The starting design was a 93-residue minibinder directed at a MaoC-like domain-containing protein from a Chloroflexota bacterium. Its second helix lay across the target's helices, with its second strand alongside a target strand.

Target sequence: MEKVIFEEVATGQPLPLLSFHLSRDDVISFHHTVGNRRHDFVSPVMVLAIAMSKMTEVMPLPFSTLHVGQQLAWYSPVLIDDHLNGQFILRNRRHSENSIFHYFDLEISKSGKLIADGKITLQTEA

Starting binder sequence: MFDLSGLSDPIRRQLREVIEQALRRLKENGQDDREARELVRELAIVMFLFALEMAPRRDRDRARNLGIKRSVRVEQRPDGRTFIVEIRFTPPR

The two are predicted to dock like this:
């Protein structure tokens, strides 16, 4: 798998397309972690969490990176064993005091249909 | 993927405080319904655990500083299925 160098990503640059499977084990693990007792509906927050995890596998982040902002919209439910695609796009970087704020868009699709999107703010040290 | 069972009691208390602060901000914004609380709680947990995962090993207690200042906004659009949830943390010192 080709790695992306976080510091070299340009504004407007899409990251490689991510593919992930909502396996039963992953859903069970997430529900346990957050105390979600629903079994027939996968939380859109789980979809975000998996997308973030996959992103960090492709694009390792600096230590002490913080996830400081999140906007999330979902349009369709997802089920256990669904296969999804996700794509992150760097929209902006802002320097403020001793920090850099990185703004990503996220688009989640299932079978070519957009089912969720988000805006992610990450913070790193300058 | 994520696992709370390994958290020490001080870190678990800090997580509880982070969640309570986020829920209090949600209530202050007039968006205190059950679905919004569940979503905000789950987001707070994910964002908190992200900070722990990214911390250097000797800085594992860094999460104690995550909650110094926050803004929480939840907005449901008329379609009933679109939420904008923002939780922002002050960076640790």
């Amino acid at each position: 798998m080709e790695k992306v160098i976080f510091e070299e990503v340009a504004t407007g640059q899409p990251l490689p397309l991510l593919s992930f499977h909502l396996s039963r084990d992953d859903v069970i693990s997430f529900h346990h972690t957050v105390g979600n007792r629903r079994h027939d509906f996968v939380s859109p927050v789980m979809v975000l969490a998996i997308a973030m995890s996959k992103m960090t596998e492709v694009m390792p982040l600096p230590f002490s990176t913080l996830h400081v902002g999140q906007q999330l919209a979902w349009y369709s439910p997802v089920l256990i064993d669904d296969h999804l695609n996700g794509q992150f796009i760097l929209r902006n970087r802002r320097h403020s005091e001793n920090s850099i704020f990185h703004y990503f868009d996220l688009e989640i699709s299932k079978s070519g249909k957009l089912i969720a999107d988000g805006k992610i703010t990450l913070q790193t040290e300058a | 993927m994520f696992d709370l069972s390994g958290l020490s009691d001080p870190i678990r208390r800090q997580l509880r405080e982070v969640i309570e602060q986020a829920l209090r901000r949600l209530k202050e914004n007039g968006q205190d319904d059950r679905e919004a609380r569940e979503l905000v709680r789950e987001l707070a947990i994910v964002m908190f655990l992200f900070a722990l995962e990214m911390a250097p090993r000797r800085d594992r207690d860094r999460a104690r500083n995550l909650g110094i200042k926050r803004s929480v906004r939840v907005e449901q659009r008329p379609d009933g299925r679109t939420f904008i949830v923002e939780i922002r943390f002050t960076p640790p010192r």

All structures and binding outcomes here were estimated computationally, and none has been measured. Changes refer to the binder, as do residues not marked as the target's. The parent is the best design up to that point.

On helix 2, E42 hydrogen-bonded to target N36 and S43, V46 and F50 met a largely hydrophobic surface, and M47 lay along target H67 to Q70. The N-terminus rested near target F30 and T33, while L39 and F83 touched target W74.

E42L+I45V+R62Y gave a large predicted loss. L42 stayed against target V34 and V45, but leucine could not make the glutamate's hydrogen bonds to target N36 and S43, a plausible cause. The shorter V45 still reached target V34, and the loop residue Y62 made no lasting contact.

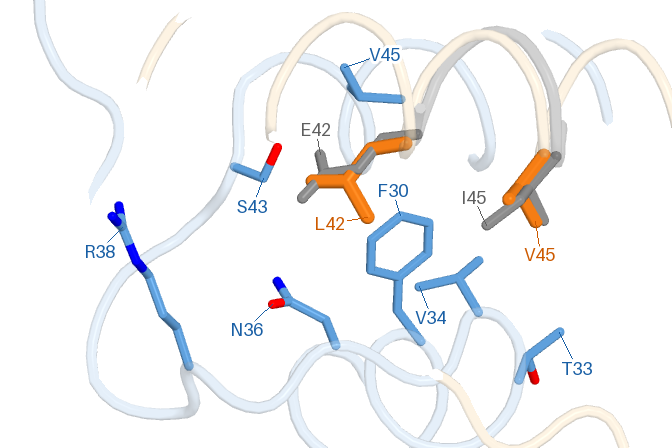
E42L and I45V near target V34, N36, S43 and V45, with old side chains gray, new ones orange and target residues blue. Each close-up shows one of several predicted models, with close polar atoms joined by dashes; the text follows the consensus of the predictions, so the two can differ.

E42N+P56N+I84W came out behind in the prediction. The asparagine at 42 preserved both hydrogen bonds, and W84 still met target Q71. However, N56 let go of target F63, and M54 lost its backbone hydrogen bond to target S64, suggesting a disturbance at the end of helix 2.

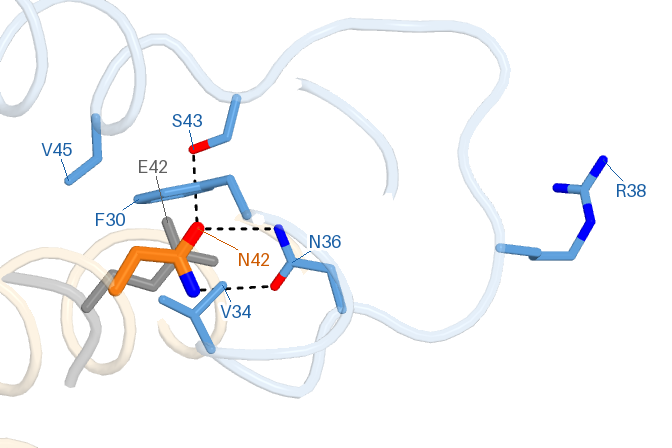
E42N beside target V34, N36, S43 and V45.

M1I+L4S left predicted binding about the same. Position 1 gave up target S29, F30 and I50, and the small S4 only grazed target T33. These N-terminal contacts apparently contributed little, and the parent was kept.

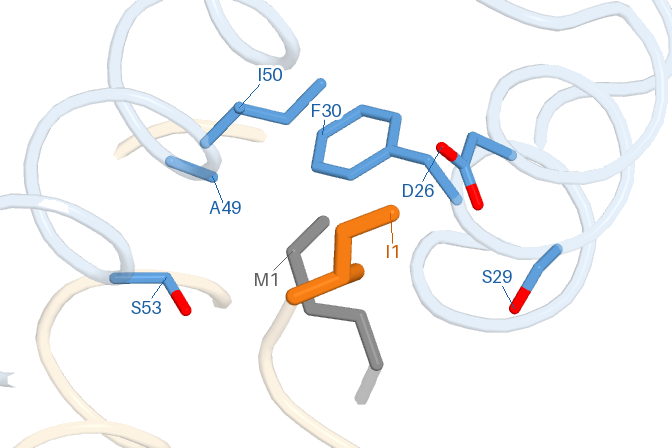
M1I near target S29, F30, I50 and S53.

M47N+L66I was less likely to bind, by the model. Methionine had stretched from target H67 to Q70, whereas the shorter, polar asparagine engaged only target H67. Its new hydrogen bonds may not have repaid the lost coverage, although the binder's I66 also lost touch with target L66.

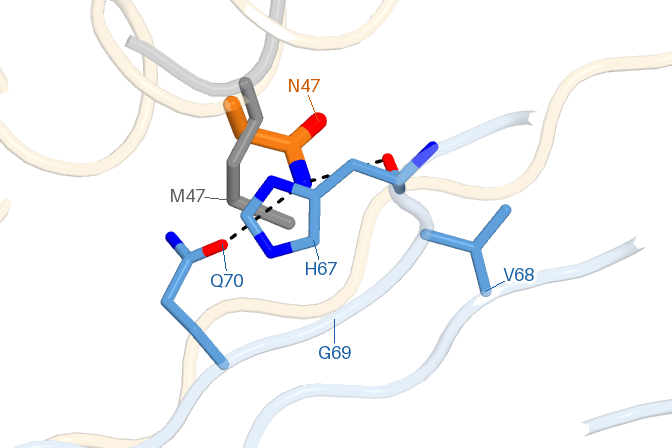
M47N beside target H67, V68, G69 and Q70.

M1V+F2T+P56Y+I87Q underperformed the parent in silico. The smaller N-terminal residues only brushed the target, while Q87 gained a backbone hydrogen bond to target V68. As with P56N, replacing the proline coincided with loss of its contact with target F63 and of the bond from M54 to target S64, which may explain the decline.

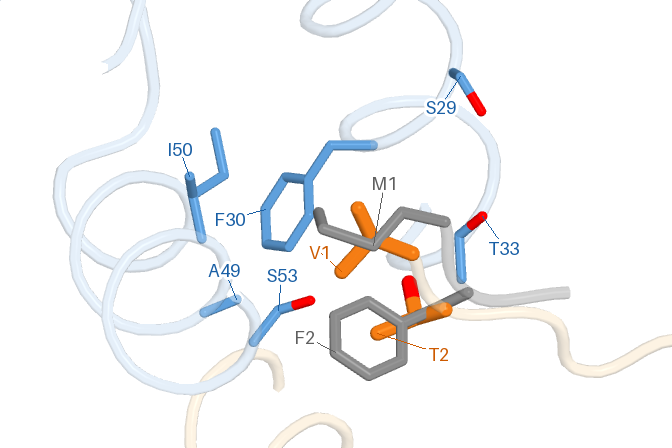
M1V and F2T near target S29, F30, T33 and A49.

R41I+F83H+E86M made predicted binding much weaker. Isoleucine could not replace the arginine's hydrogen bond to the backbone of target V34. H83 remained against target W74 but offered its ring a more polar partner. Either could have outweighed the new contact between M86 and target Q71.

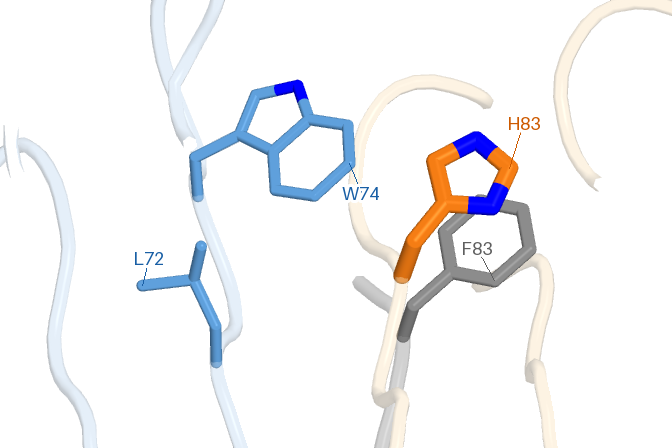
F83H beside target L72 and W74.

E42I+L66P+F83M fell far behind in the prediction. The binder could not be placed with confidence, so its contacts could not be read. Isoleucine removed the hydrogen-bonding group at 42, and proline may have strained the loop at 66, but neither effect was isolated.

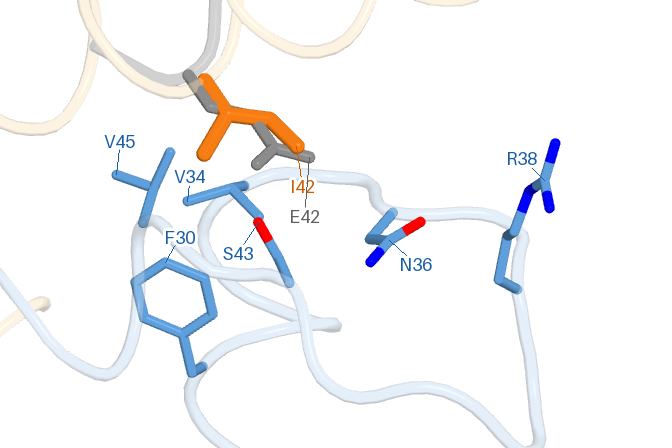
E42I with target V34, N36, S43 and V45.

A51S+R58A+F83L produced a predicted gain and became the parent. On helix 2, S51 touched target L66 and hydrogen-bonded to the backbone of target H67. L83 kept a hydrophobic contact with target W74 and added a backbone hydrogen bond to target L72, perhaps because leucine let the strands sit closer. Position 58 made no sustained contact before or after.

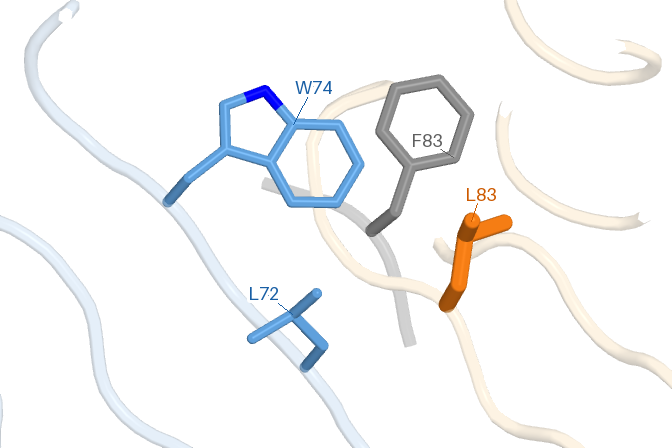
F83L beside target L72 and W74.

L43F+M54K+R81S+I84V was far less likely to bind, by the model. F43 and V84 reached additional target residues, and K54 lost target L61. More tellingly, backbone hydrogen bonds from positions 81, 83 and 85 to target W74, L72 and Q70 disappeared. The bulky phenylalanine or the shortened residue 81 may have unsettled this strand pairing.

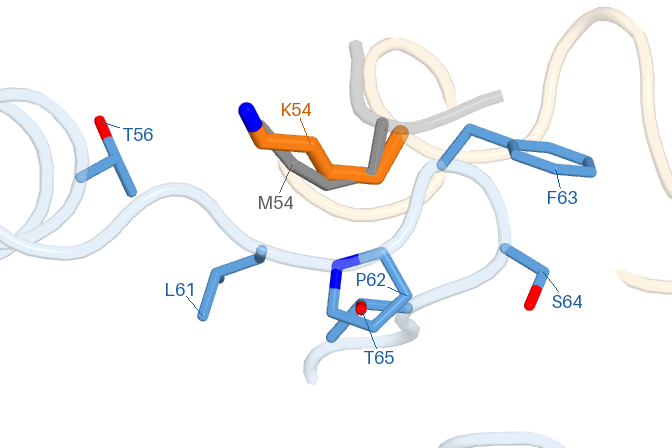
M54K near target L61, S64 and T65.

L39T+R81A+I84K resulted in weaker predicted binding. The smaller T39 no longer reached target P44, although K84 still met target Q71. A81, in the loop before strand 2, scarcely touched target W74 and lost its backbone bond there, as L83 did with target L72. Arginine's long side chain may help hold this end of the strand in place.

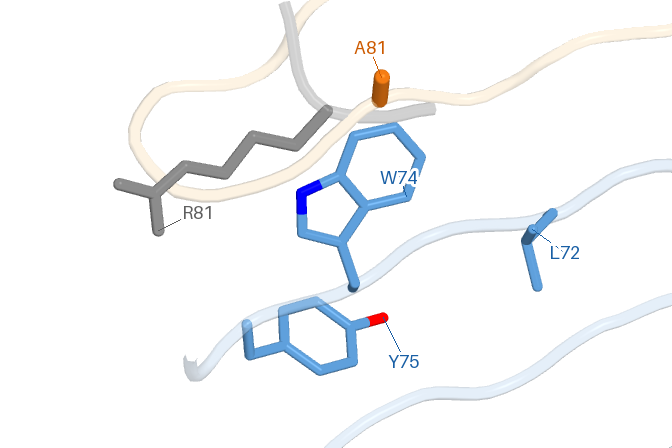
R81A near target L72, W74 and Y75.

L39M+M47A+T82S brought a large predicted loss. M39 retained target P44 and W74, but A47 kept only target Q70, and S82 drew away from target Q71. F50 and S51 also lost hydrophobic contacts. Together with M47N, this suggested that position 47 benefits from a long nonpolar side chain.

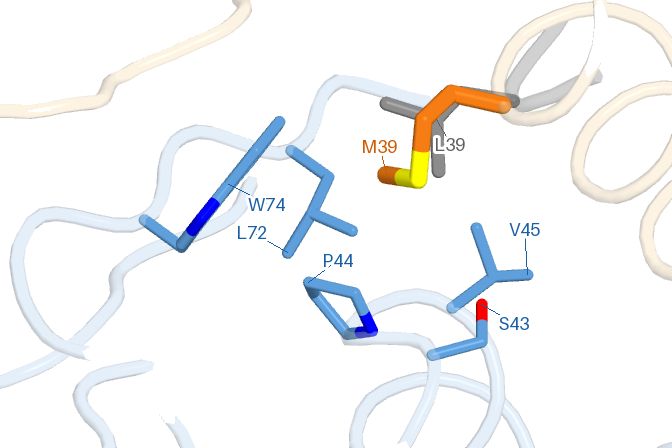
L39M beside target P44 and W74.

T82W+R88V underperformed in silico. Despite its size, W82 found no stable contact to replace that of threonine with target Q71, and V88 only skimmed target V68 and G69. Backbone bonds from R81 and I87 to target W74 and V68 were lost, consistent with strand 2 loosening at both ends.

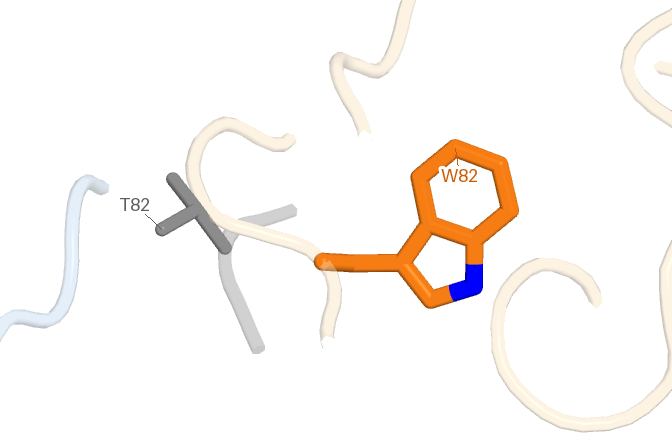
T82W, with the old binder laid onto the new pose and no target residue close enough to draw.

A36I+E38Q+M54Q+S71V came out ahead in the prediction and was carried forward. Q38 gave helix 2 a new hydrogen bond to the backbone of target V34, a possible source of the gain. Q54 kept target S64 and T65 but lost target L61, just as K54 had, so that contact seemed dispensable. I36 and V71 made no lasting contact with the target.

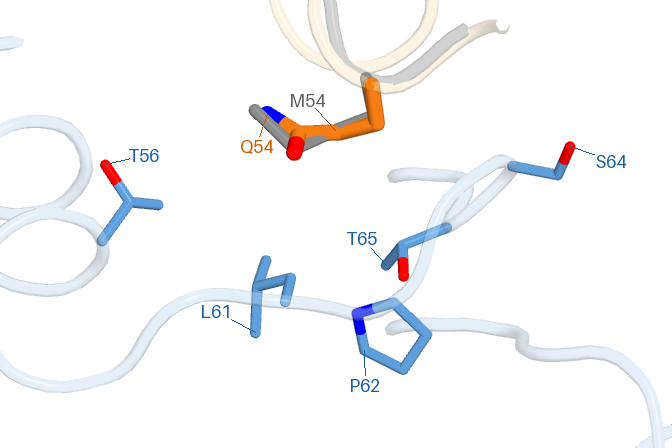
M54Q near target L61, S64 and T65.

F2G+L66E+R77K made no appreciable difference to predicted binding, and the parent stood. Glycine abandoned the contacts of F2 with target F30, T33 and A49, again suggesting that the N-terminus mattered little. Loop positions 66 and 77 had been only marginally in contact.

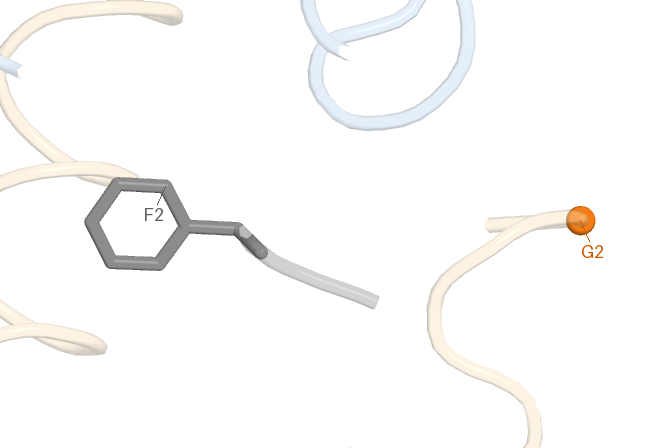
F2G, with the old binder laid onto the new pose and no target residue near enough to show.

G67V+I87L was less likely to bind, by the model. Loop position 67 stayed clear of the target. The backbone of residue 87 switched its hydrogen bond from target V68 to Q70, and R81 lost its bond to target W74. Strand 2 may therefore have slipped out of register.

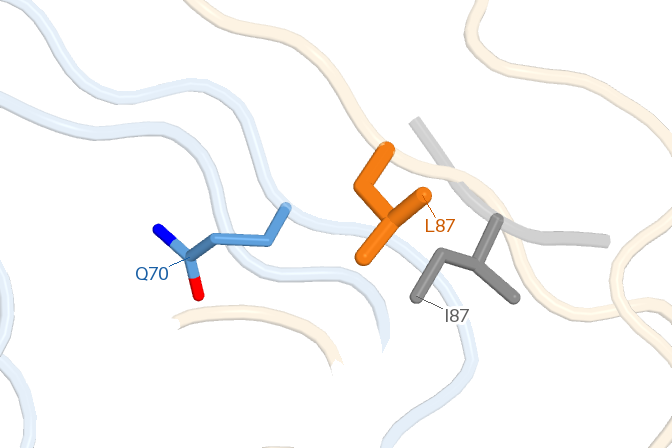
I87L beside target Q70.

L4F+E42K+P56T+F89M weakened predicted binding sharply. K42 reversed the charge and lost the hydrogen bonds to target N36 and S43, while nearby Q38 lost its bond to target V34. On strand 2, M89 gave up the aromatic ring's fit against target L66 and V68. Both sites may have contributed, whereas contacts at 4 and 56 changed little.

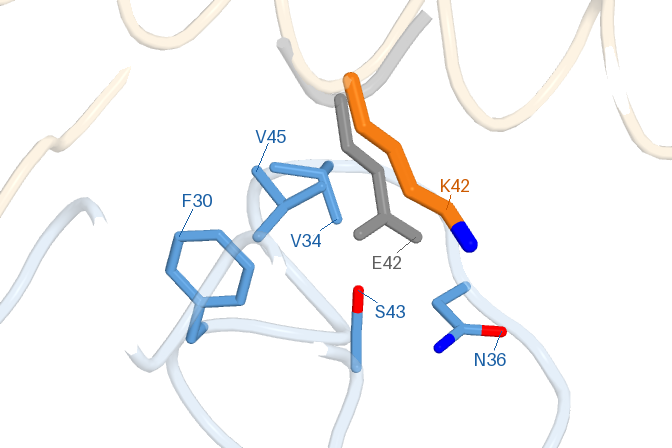
E42K beside target V34, N36, S43 and V45.

V18A+R60P outperformed the parent in silico and replaced it. Neither A18 in helix 1 nor P60 in a loop made steady contact with the target, and the only addition was Q38 touching target N36. Proline may have stiffened the loop, but the contacts do not explain the gain.

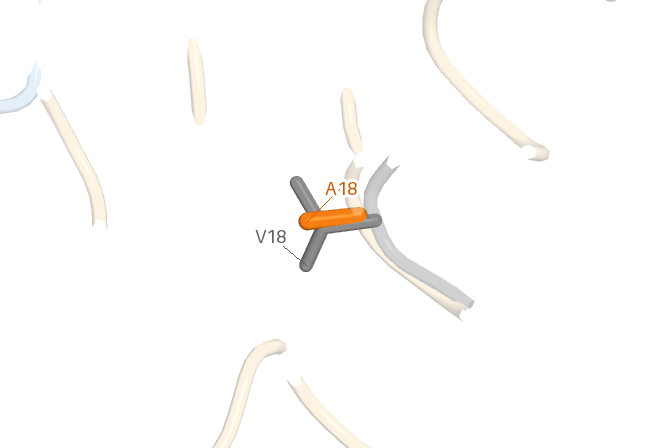
V18A, with no target residue close enough to draw.

E53P+G80L+I84T came out well behind in the prediction. T84 had only a slight touch on target Q71, where isoleucine had sat firmly. Neither P53 nor L80 engaged the target, but proline in helix 2 and the loss of a loop glycine could each have distorted the binder.

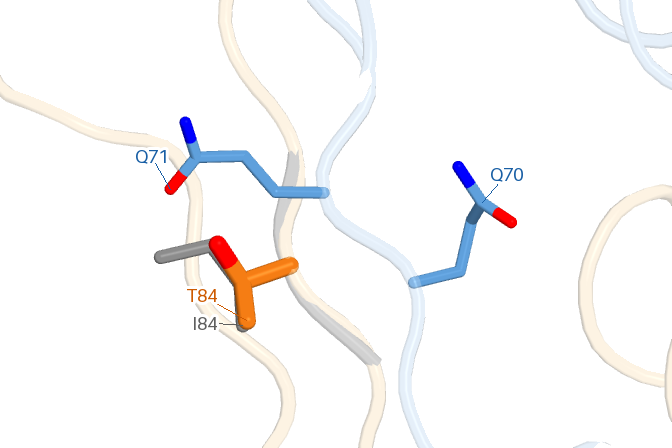
I84T near target Q70 and Q71.

L4I+A55L+R77K+R81A led to much weaker predicted binding. I4 and K77 behaved like their predecessors, L55 reached target S64, and Q38 traded its contact with target N36 for a backbone bond to target G35. A81 kept its backbone bond this time but no longer lay against target W74 and Y75, pointing again to the arginine side chain.

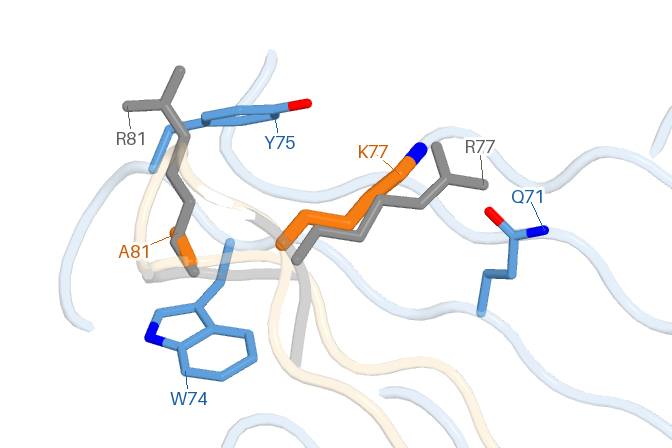
R81A and R77K near target Q71, W74 and Y75.

The best design was the V18A+R60P variant, which also carried A51S+R58A+F83L and A36I+E38Q+M54Q+S71V. Its modelled interface was confident, and its predicted binding was far stronger than that of the starting design.

Final binder sequence: MFDLSGLSDPIRRQLREAIEQALRRLKENGQDDREIRQLVRELAIVMFLFSLEQAPRADPDRARNLGIKRVVRVEQRPDGRTLIVEIRFTPPR

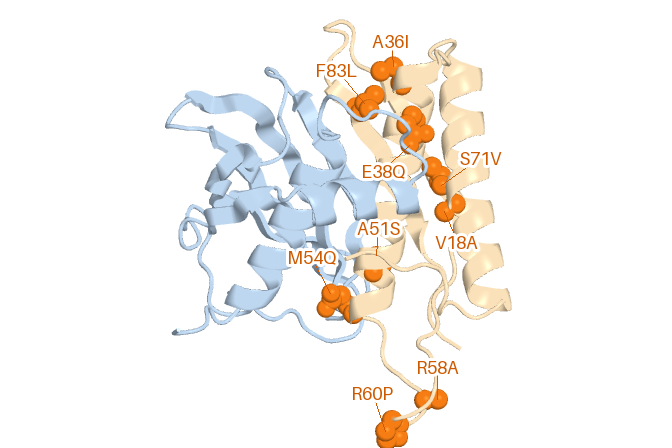
The final complex, with the target pale blue, the binder pale orange and side chains that differ from the start as orange spheres.

The predictions favored a largely hydrophobic helix with a few polar anchors, although no change was tested alone. Its nonpolar face used L39 against target P44 and W74, L43 and V46 against target V45, a long M47 along target H67 to Q70, and F50 against target M52 and L61. Glutamate was preferred at 42 for target N36 and S43, with Q38 and S51 bonding to the target backbone at V34 and H67.

They also favored a strand paired through its backbone with target V68, Q70, L72 and W74. This was supported by a long R81 and a hydrophobic L83 at target W74, T82 and I84 at target Q71, and an aromatic F89 at target L66 and V68. N-terminal contacts appeared expendable. The predictions argued against nonpolar or positive residues at 42, short side chains at 47 and 81, proline within helix 2, and changes that disturb the strand pairing.